Mutating a nanobody against the DNA-binding protein HU

The target, HU from Limosilactobacillus: MKKKQDLVEIIAKQQEVTKKEANKIIDAFTNGVREILANKESISLAGFGKFVTEHKEEAQRVLGFTGELVTIPAHYVYKAKLSKAIVK

The starting nanobody: QVQLVESGGGLVQAGGSLRLSCTASGRGFSILSMAWFRQAPGKERDRVSAITVSSGSTWYHDSVKGRFTISRDNAKNTVYLQMNSLKPEDTAVYYCAAEVYDYEYSDEIEVYWGQGTQVTVSS

Backbone model:
């Protein structure tokens, strides 16, 4: 499993910048996406993927273990989906 | 993403007592209910008792009513099964289970299982 440091090294090599500058590039991207999702919005990056905020309405579900009806309150779900074109 | 760890099994004489515990760990989830199941050799796994987290409402199989008590420690994500007046027919592997809502990836309820703990009741 690759981690952030592996991406830092790739970006530093590709962009001919320091690892410190590569780290800032990664943080700028991730913080920008976080801000969009924090505002309950979505973003699509053509050829790469999308980061989506979905609103889920309040729902009632019957629990299998007790048979009790419980309420799942309205909430937001945050998803990432890859573009079909992300590889090749 | 949810791990359930049981403890408290063992060997006990008929008429004795045991207390099972099950602790849930993990992040990004909401536990809706917890339950104890048991499976004796050559038999199907049966539901023994269950509790709804939000209401504290309980369910018991008829064979254990009045002898077993399920309870939950809200502060510790831990469910207990107090087993009193134990009988040889209570001998089984006891499994903890949880119905969990996963906020990160699904709006579906999923079931998670522990590895089980052996309870043996001698005559």
């Amino acid at each position: 499993m690759k981690k952030k440091q592996d991406l830092v090294e790739i970006i530093a090599k590709q962009q001919e910048v320091t690892k410190k500058e590569a780290n800032k590039i990664i943080d700028a991207f991730t913080n920008g996406v976080r801000e969009i999702l924090a505002n309950k919005e979505s973003i699509s990056l053509a050829g790469f993927g999308k980061f989506v905020t979905e609103h889920k309405e309040e729902a009632q579900r019957v629990l299998g273990f007790t048979g009790e009806l419980v309420t799942i309150p309205a909430h937001y779900v945050y998803k990432a989906k890859l573009s079909k074109a992300i590889v090749k | 993403q949810v791990q359930l760890v049981e403890s408290g099994g063992g060997l006990v004489q008929a008429g004795g007592s045991l207390r099972l515990s099950c602790t849930a760990s993990g992040r990004g989830f909401s536990i809706l209910s917890m339950a104890w199941f048991r499976q004796a050799p050559g038999k199907e796994r049966d539901r023994v008792s269950a509790i709804t987290v939000s209401s504290g409402s309980t369910w018991y199989h008829d064979s254990v009513k009045g002898r077993f008590t399920i309870s939950r420690d809200n502060a510790k994500n831990t469910v207990y099964l107090q087993m009193n007046s134990l009988k040889p027919e209570d001998t089984a592997v006891y499994y903890c289970a949880a119905e969990v809502y996963d906020y990160e990836y699904s709006d579906e309820i999923e079931v998670y299982w522990g590895q089980g703990t052996q309870v043996t009741v001698s005559s």

The site centred on a loop of the target carrying G64, F65 and T66, and on the strands beside it. Target F65 sat among binder residues S33, A35, F37, R47, A50, A97, E99 and V111, while R47 and E99 also hydrogen-bonded to the loop's backbone. The binder's CDR2 offered the hydroxyls of T52, S55 and S57 to target E68, and its CDR3 reached target K56, R61, I72 and H75. Residues are numbered sequentially along each chain, not by an antibody scheme.

All structures and binding outcomes here were computed predictions, not measurements. Each candidate was made from the best design so far and compared with it, and its mutations were carried forward only if it did better.

1. The S57D and A98P variant was dropped, as it was predicted to bind worse. In CDR2, S57 had hydrogen-bonded to target E68, and aspartate put a negative charge beside that acid instead. Binder position 98 only grazed target F65 before and after, though S33 lost its contact with the ring. Charge repulsion was a plausible cause, but the proline may have contributed.

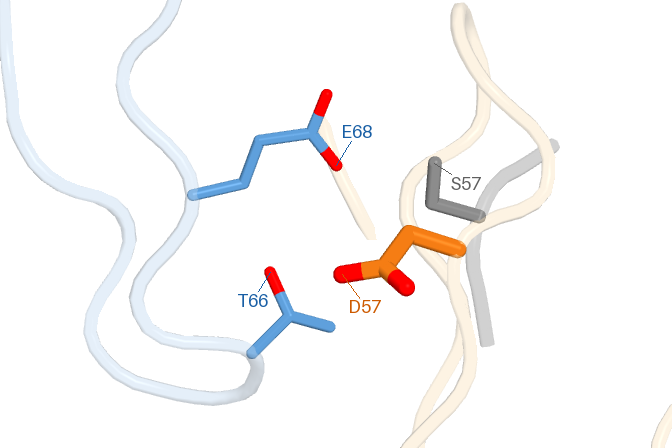
S57D near target T66 and E68, with the old side chain in gray, the new one in orange and target residues in blue. Here and below, any dashes link polar atoms that lie close in one sampled model; the text goes by what most predictions agree on, which may be fewer bonds.

2. When I51V and S55E were introduced into CDR2, the predicted verdict was weaker binding. Position 51 stayed at the margin of target T66, while E55 replaced a hydrogen bond to target E68 with a like charge. Binder T52 also lost its hydrogen bonds to T66 and E68, and S33 its contact with target F65. Some new packing appeared nearby, but apparently did not compensate.

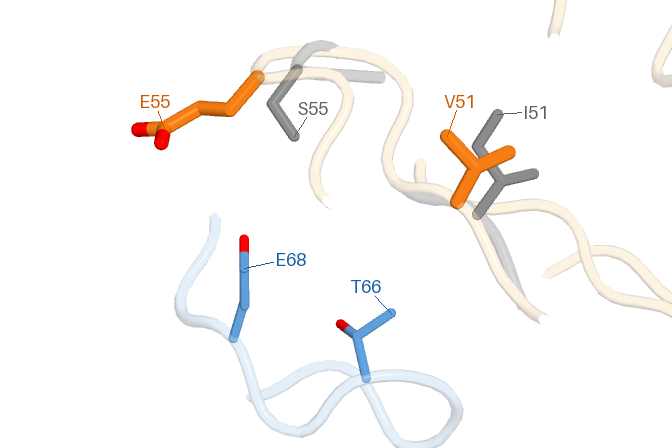
S55E and I51V beside target T66 and E68.

3. In this binder, S57R with D107G left predicted binding about the same, and neither was kept. Arginine lay against target E68 where serine had made a hydrogen bond. In CDR3, glycine gave up D107's salt bridge to target K56 and its backbone hydrogen bond to target R61. Either those contacts were worth little, or the mutations offset each other.

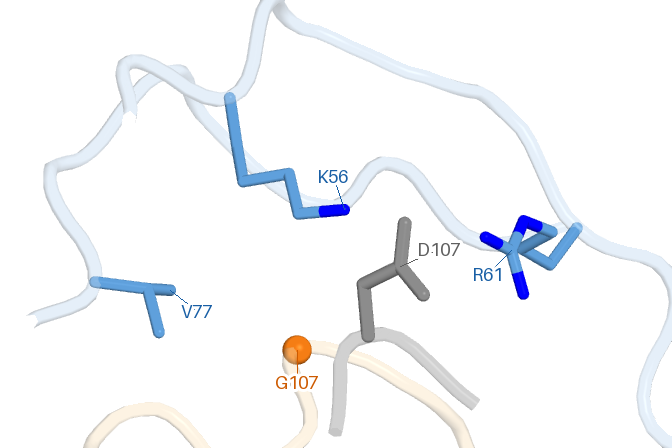
D107G with target K56, R61 and V77.

4. The A35Y and T52S variant was discarded, with far worse predicted binding. It could not be placed reliably on the target, so its contacts were unknown. A35 in CDR1 had lined the pocket for target F65, and tyrosine may have filled the space that ring needed. Serine also lacked the methyl group of T52, which had rested against target L63 and E68.

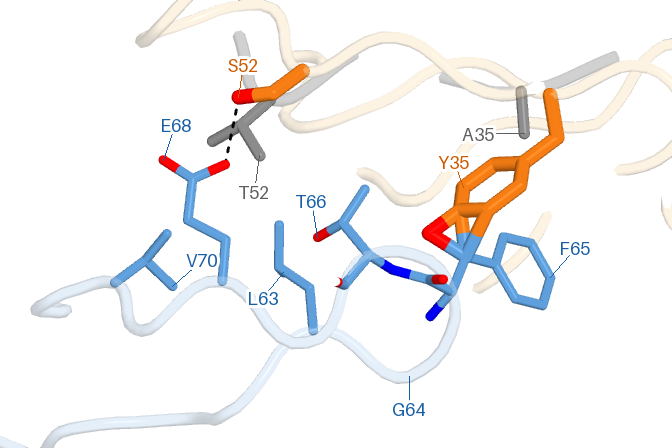
T52S and A35Y with the target stretch from L63 to T66, plus E68 and V70.

5. With S33R and I109V introduced, the prediction was a large loss of binding, and no dependable complex emerged. S33 in CDR1 had touched target F65, and I109 in CDR3 had leaned on target R61. A long, charged arginine at the edge of the F65 pocket seemed the likelier problem, although neither mutation was tried alone.

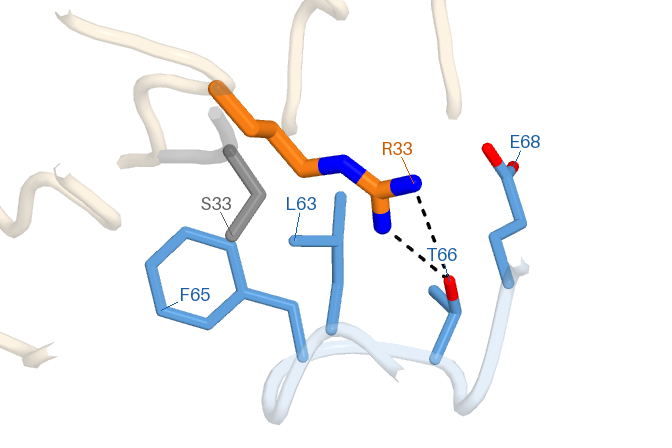
S33R with target L63, F65, T66 and E68.

6. Together, T52R and E104V reduced predicted binding. R52 formed a salt bridge with target E68 and reached target V70, but the threonine's hydrogen bond to target T66 disappeared, as did the one from binder S55 to E68. In CDR3, V104 gained a backbone-to-backbone hydrogen bond with target Y78. These attractive new contacts were not enough, perhaps because arginine disturbed the fit of CDR2.

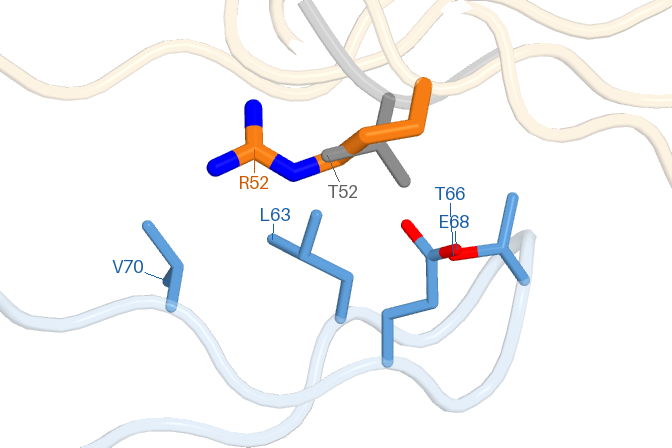
T52R among target L63, T66, E68 and V70.

7. The S33F and E108N variant was set aside as a weaker predicted binder. F33 contacted target L63 and T66 as well as F65, but the pocket rearranged: binder A35 and A50 lost F65, W113 picked it up, and T52 lost L63. Position 108 in CDR3 only brushed target R61 either way. The added ring probably displaced F65 from its original seat.

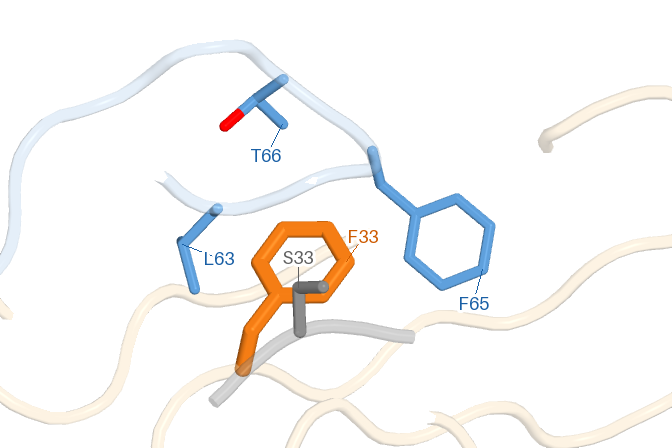
S33F beside target L63, F65 and T66.

8. When S57A and E99P went in, predicted binding fell sharply, and the binder's placement became uncertain. E99 in CDR3 had hydrogen-bonded to the backbone of target G64 and F65. A proline side chain cannot make such bonds, and it also constrains the binder's own backbone. Alanine meanwhile removed a hydroxyl that had bonded to target E68, so both mutations could have mattered.

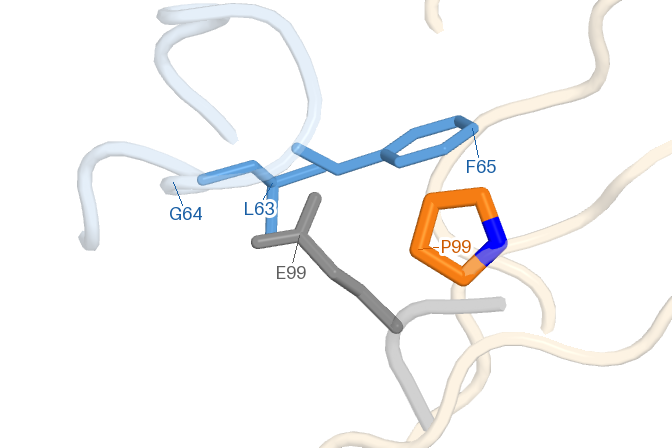
E99P with target L63, G64 and F65.

9. In this binder, L32E and D107L made little difference to predicted binding and were not carried forward. E32 in CDR1 still lay against target L63. L107 lost the salt bridge to target K56, but kept the packing there and the backbone hydrogen bond to target R61. Binder Y101 also lost its hydrogen bond to target H75, suggesting that neither this bond nor the salt bridge was essential.

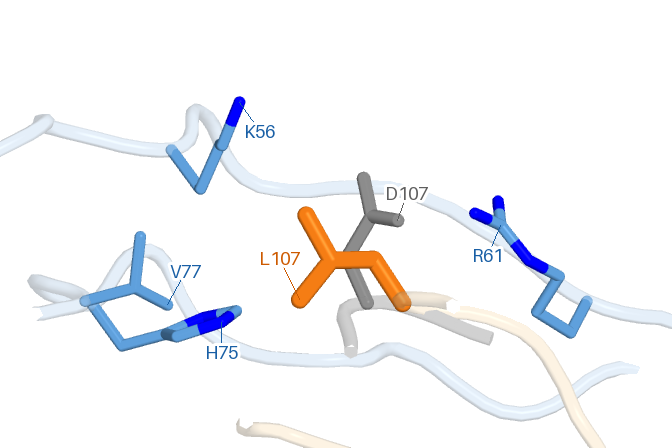
D107L with target K56, R61, H75 and V77.

10. The L32Y and E99R variant was dropped, being predicted to bind far worse, with no trustworthy structure of the complex. Glutamate can accept hydrogen bonds from backbone amides like those of target G64 and F65, whereas arginine is a donor and is larger. That mismatch could explain the loss, though a bulky tyrosine beside target L63 could not be ruled out.

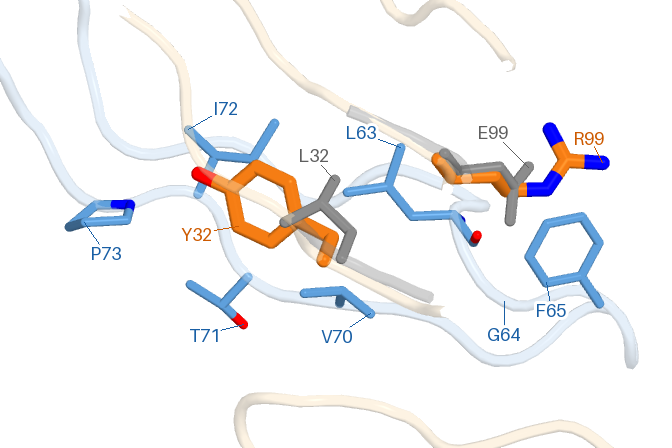
E99R and L32Y with target L63 to F65 and V70 to P73.

11. With S55K introduced alone, the computed verdict was poorer binding. Lysine might have paired with target E68, but it made no lasting target contact. Binder T52 also lost its packing on target L63 and its hydrogen bond to target T66, and S33 lost target F65. Since candidates with either charge at position 55 fared worse, this spot seemed to suit a small, neutral side chain.

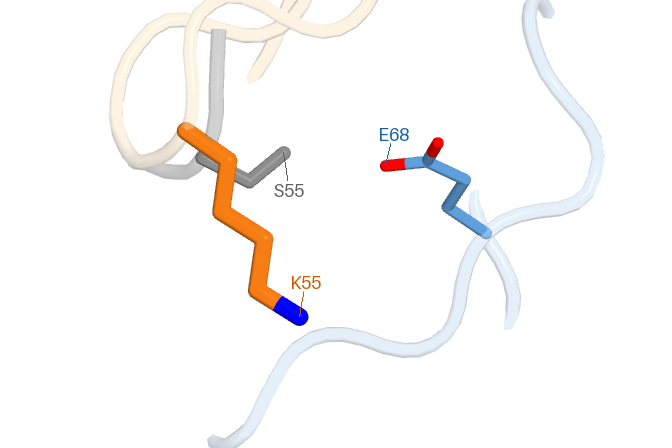
S55K near target E68.

12. The E104F and Y105F variant was a keeper, predicted to bind better, and it replaced the starting sequence as the best design so far. In CDR3, E104 had only skimmed target V77 and Y78. F104 made a backbone-to-backbone hydrogen bond with Y78 and also packed against it, which V104 had not done. F105 came into light contact with target V77, Y78 and K79. Aromatic packing at 104 was a plausible source of the gain, but the credit belonged to the pair.

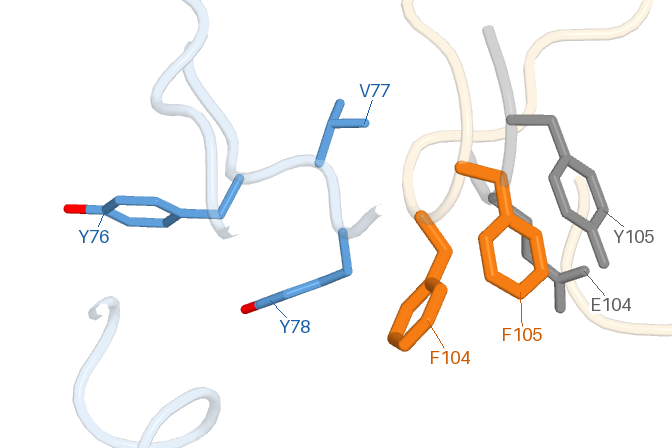
E104F and Y105F alongside target Y76, V77 and Y78.

13. When S106G was added, the predicted verdict was stronger binding, and it joined F104 and F105 in the best design so far. This CDR3 serine had grazed target H75 and V77, while glycine grazed only V77, and binder L32 lost a contact it had acquired with target I72. The contacts did not explain the gain. Glycine may have let the loop adopt a less strained shape.

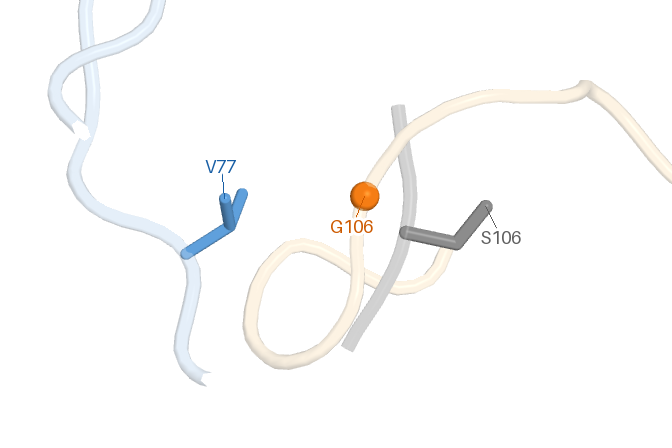
S106G beside target V77.

14. In this binder, Y103V lowered predicted binding and was not kept. The CDR3 tyrosine by then rested on target I72, P73 and H75, whereas valine made only glancing contact with H75, Y76 and V77. As the sole mutation, it pointed to a need for a side chain large enough to cover that patch.

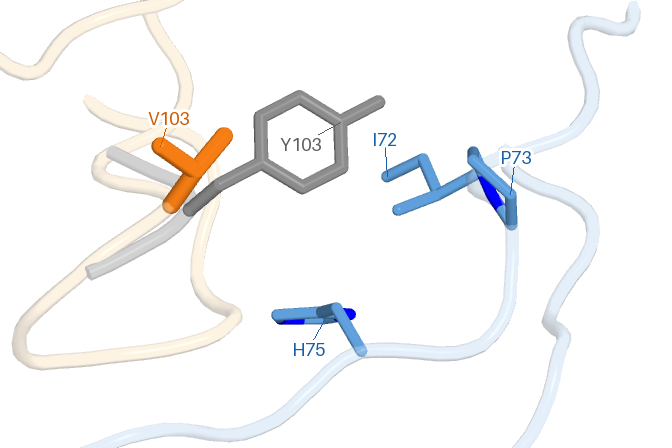
Y103V with target I72, P73 and H75.

15. The L32S and E108Y variant was rejected for weaker predicted binding. Serine still touched target L63, though it offered less nonpolar surface than leucine. Y108 lost even the faint contact that glutamate had with target R61. Binder D107 gained a salt bridge to R61 while I109 lost its packing there, so the cost could have arisen at either site.

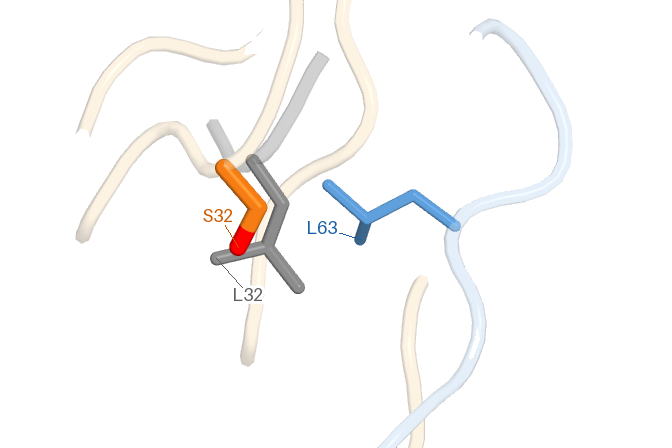
L32S next to target L63.

16. Once Y101K and Y103H were introduced into CDR3, the prediction was much weaker binding. K101 kept both packing and a hydrogen bond with target H75, but lost target I72. H103 left the target's I72, P73 and H75 patch and merely brushed Y76. Binder L32 regained I72, yet this seemed a poor substitute for the broad tyrosine rings.

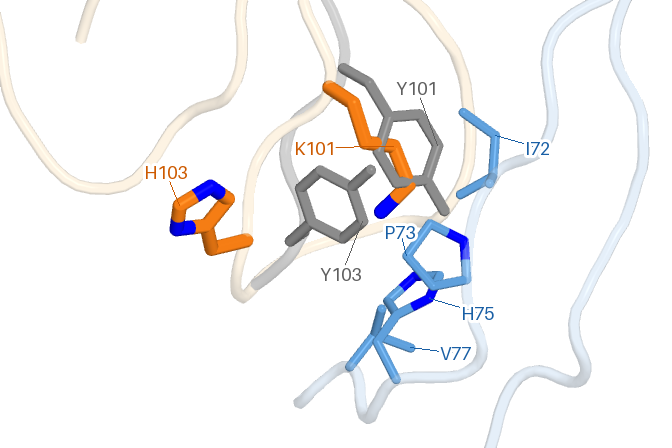
Y101K and Y103H with target I72, P73, H75 and V77.

17. In this binder, T52L did not appreciably alter predicted binding, so threonine stayed. Leucine lay against target E68 and V70, giving up the contact with L63 and the hydrogen bonds to T66 and E68. Binder S55 lost its bond to E68 too, and S33 and E99 lost some packing on the target loop. New nonpolar contact may have balanced these losses.

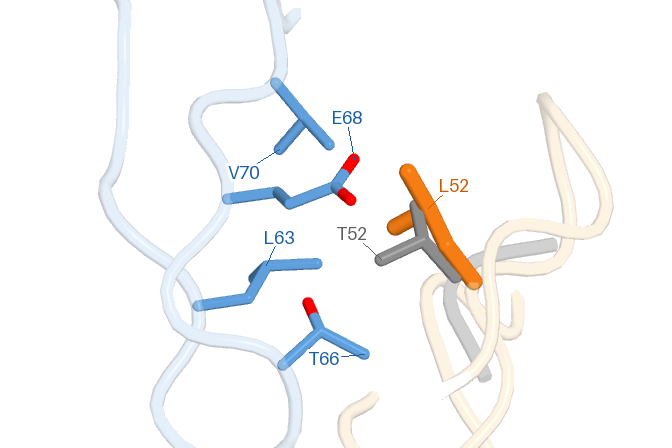
T52L among target L63, T66, E68 and V70.

18. The F29L and D107G variant was kept, with better predicted binding. Position 29 in CDR1 had no stable target contact before or after. G107 lost the salt bridge to target K56 and the backbone hydrogen bond to target R61, so the contacts did not account for the gain. A change in loop shape was possible, but D107G had earlier been part of a neutral pair, and neither mutation was isolated.

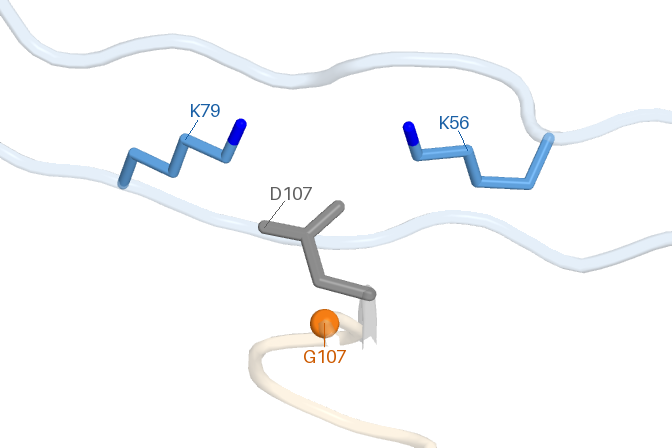
D107G with target K56 and K79.

The best design overall was candidate 18, which carried F29L, E104F, Y105F, S106G and D107G. It was predicted to bind far better than the starting nanobody, and its interface was modelled with confidence.

The final sequence: QVQLVESGGGLVQAGGSLRLSCTASGRGLSILSMAWFRQAPGKERDRVSAITVSSGSTWYHDSVKGRFTISRDNAKNTVYLQMNSLKPEDTAVYYCAAEVYDYFFGGEIEVYWGQGTQVTVSS

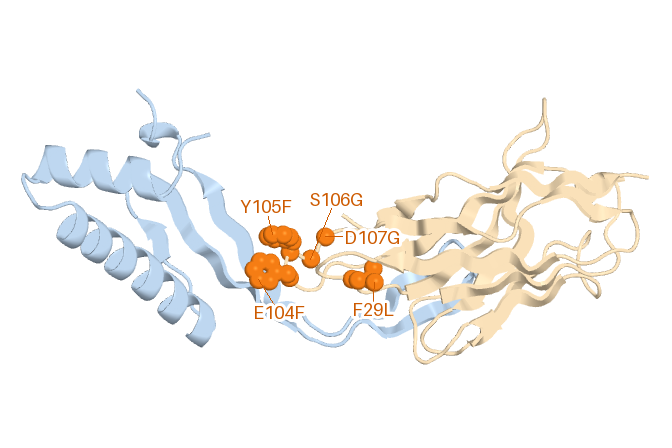
The whole final complex, with the target in pale blue, the binder in pale orange and the side chains that differ from the start as orange spheres.

For this target, the predictions favored an intact pocket for F65, with small binder residues at 33, 35, 50 and 97, hydrophobic F37 and V111, and R47 and E99 bonding to the target loop's backbone. Along the target strands they favored aromatic side chains in CDR3: Y101 and Y103 over the I72, P73 and H75 patch, and F104, which arrived with F105, against Y78. Glycine suited position 106, and the salt bridge from 107 appeared dispensable. Binder L32 and I109 supplied packing on target L63 and R61. Around target E68, small hydroxyl-bearing residues at 52, 55 and 57 were never bettered, although leucine at 52 did about as well.

The predictions argued against bulk at binder positions 33 and 35, replacing E99, and placing acids beside target E68, though all of that evidence came from paired mutations. Single mutations spoke more directly against lysine at 55 and against shrinking Y103 to valine.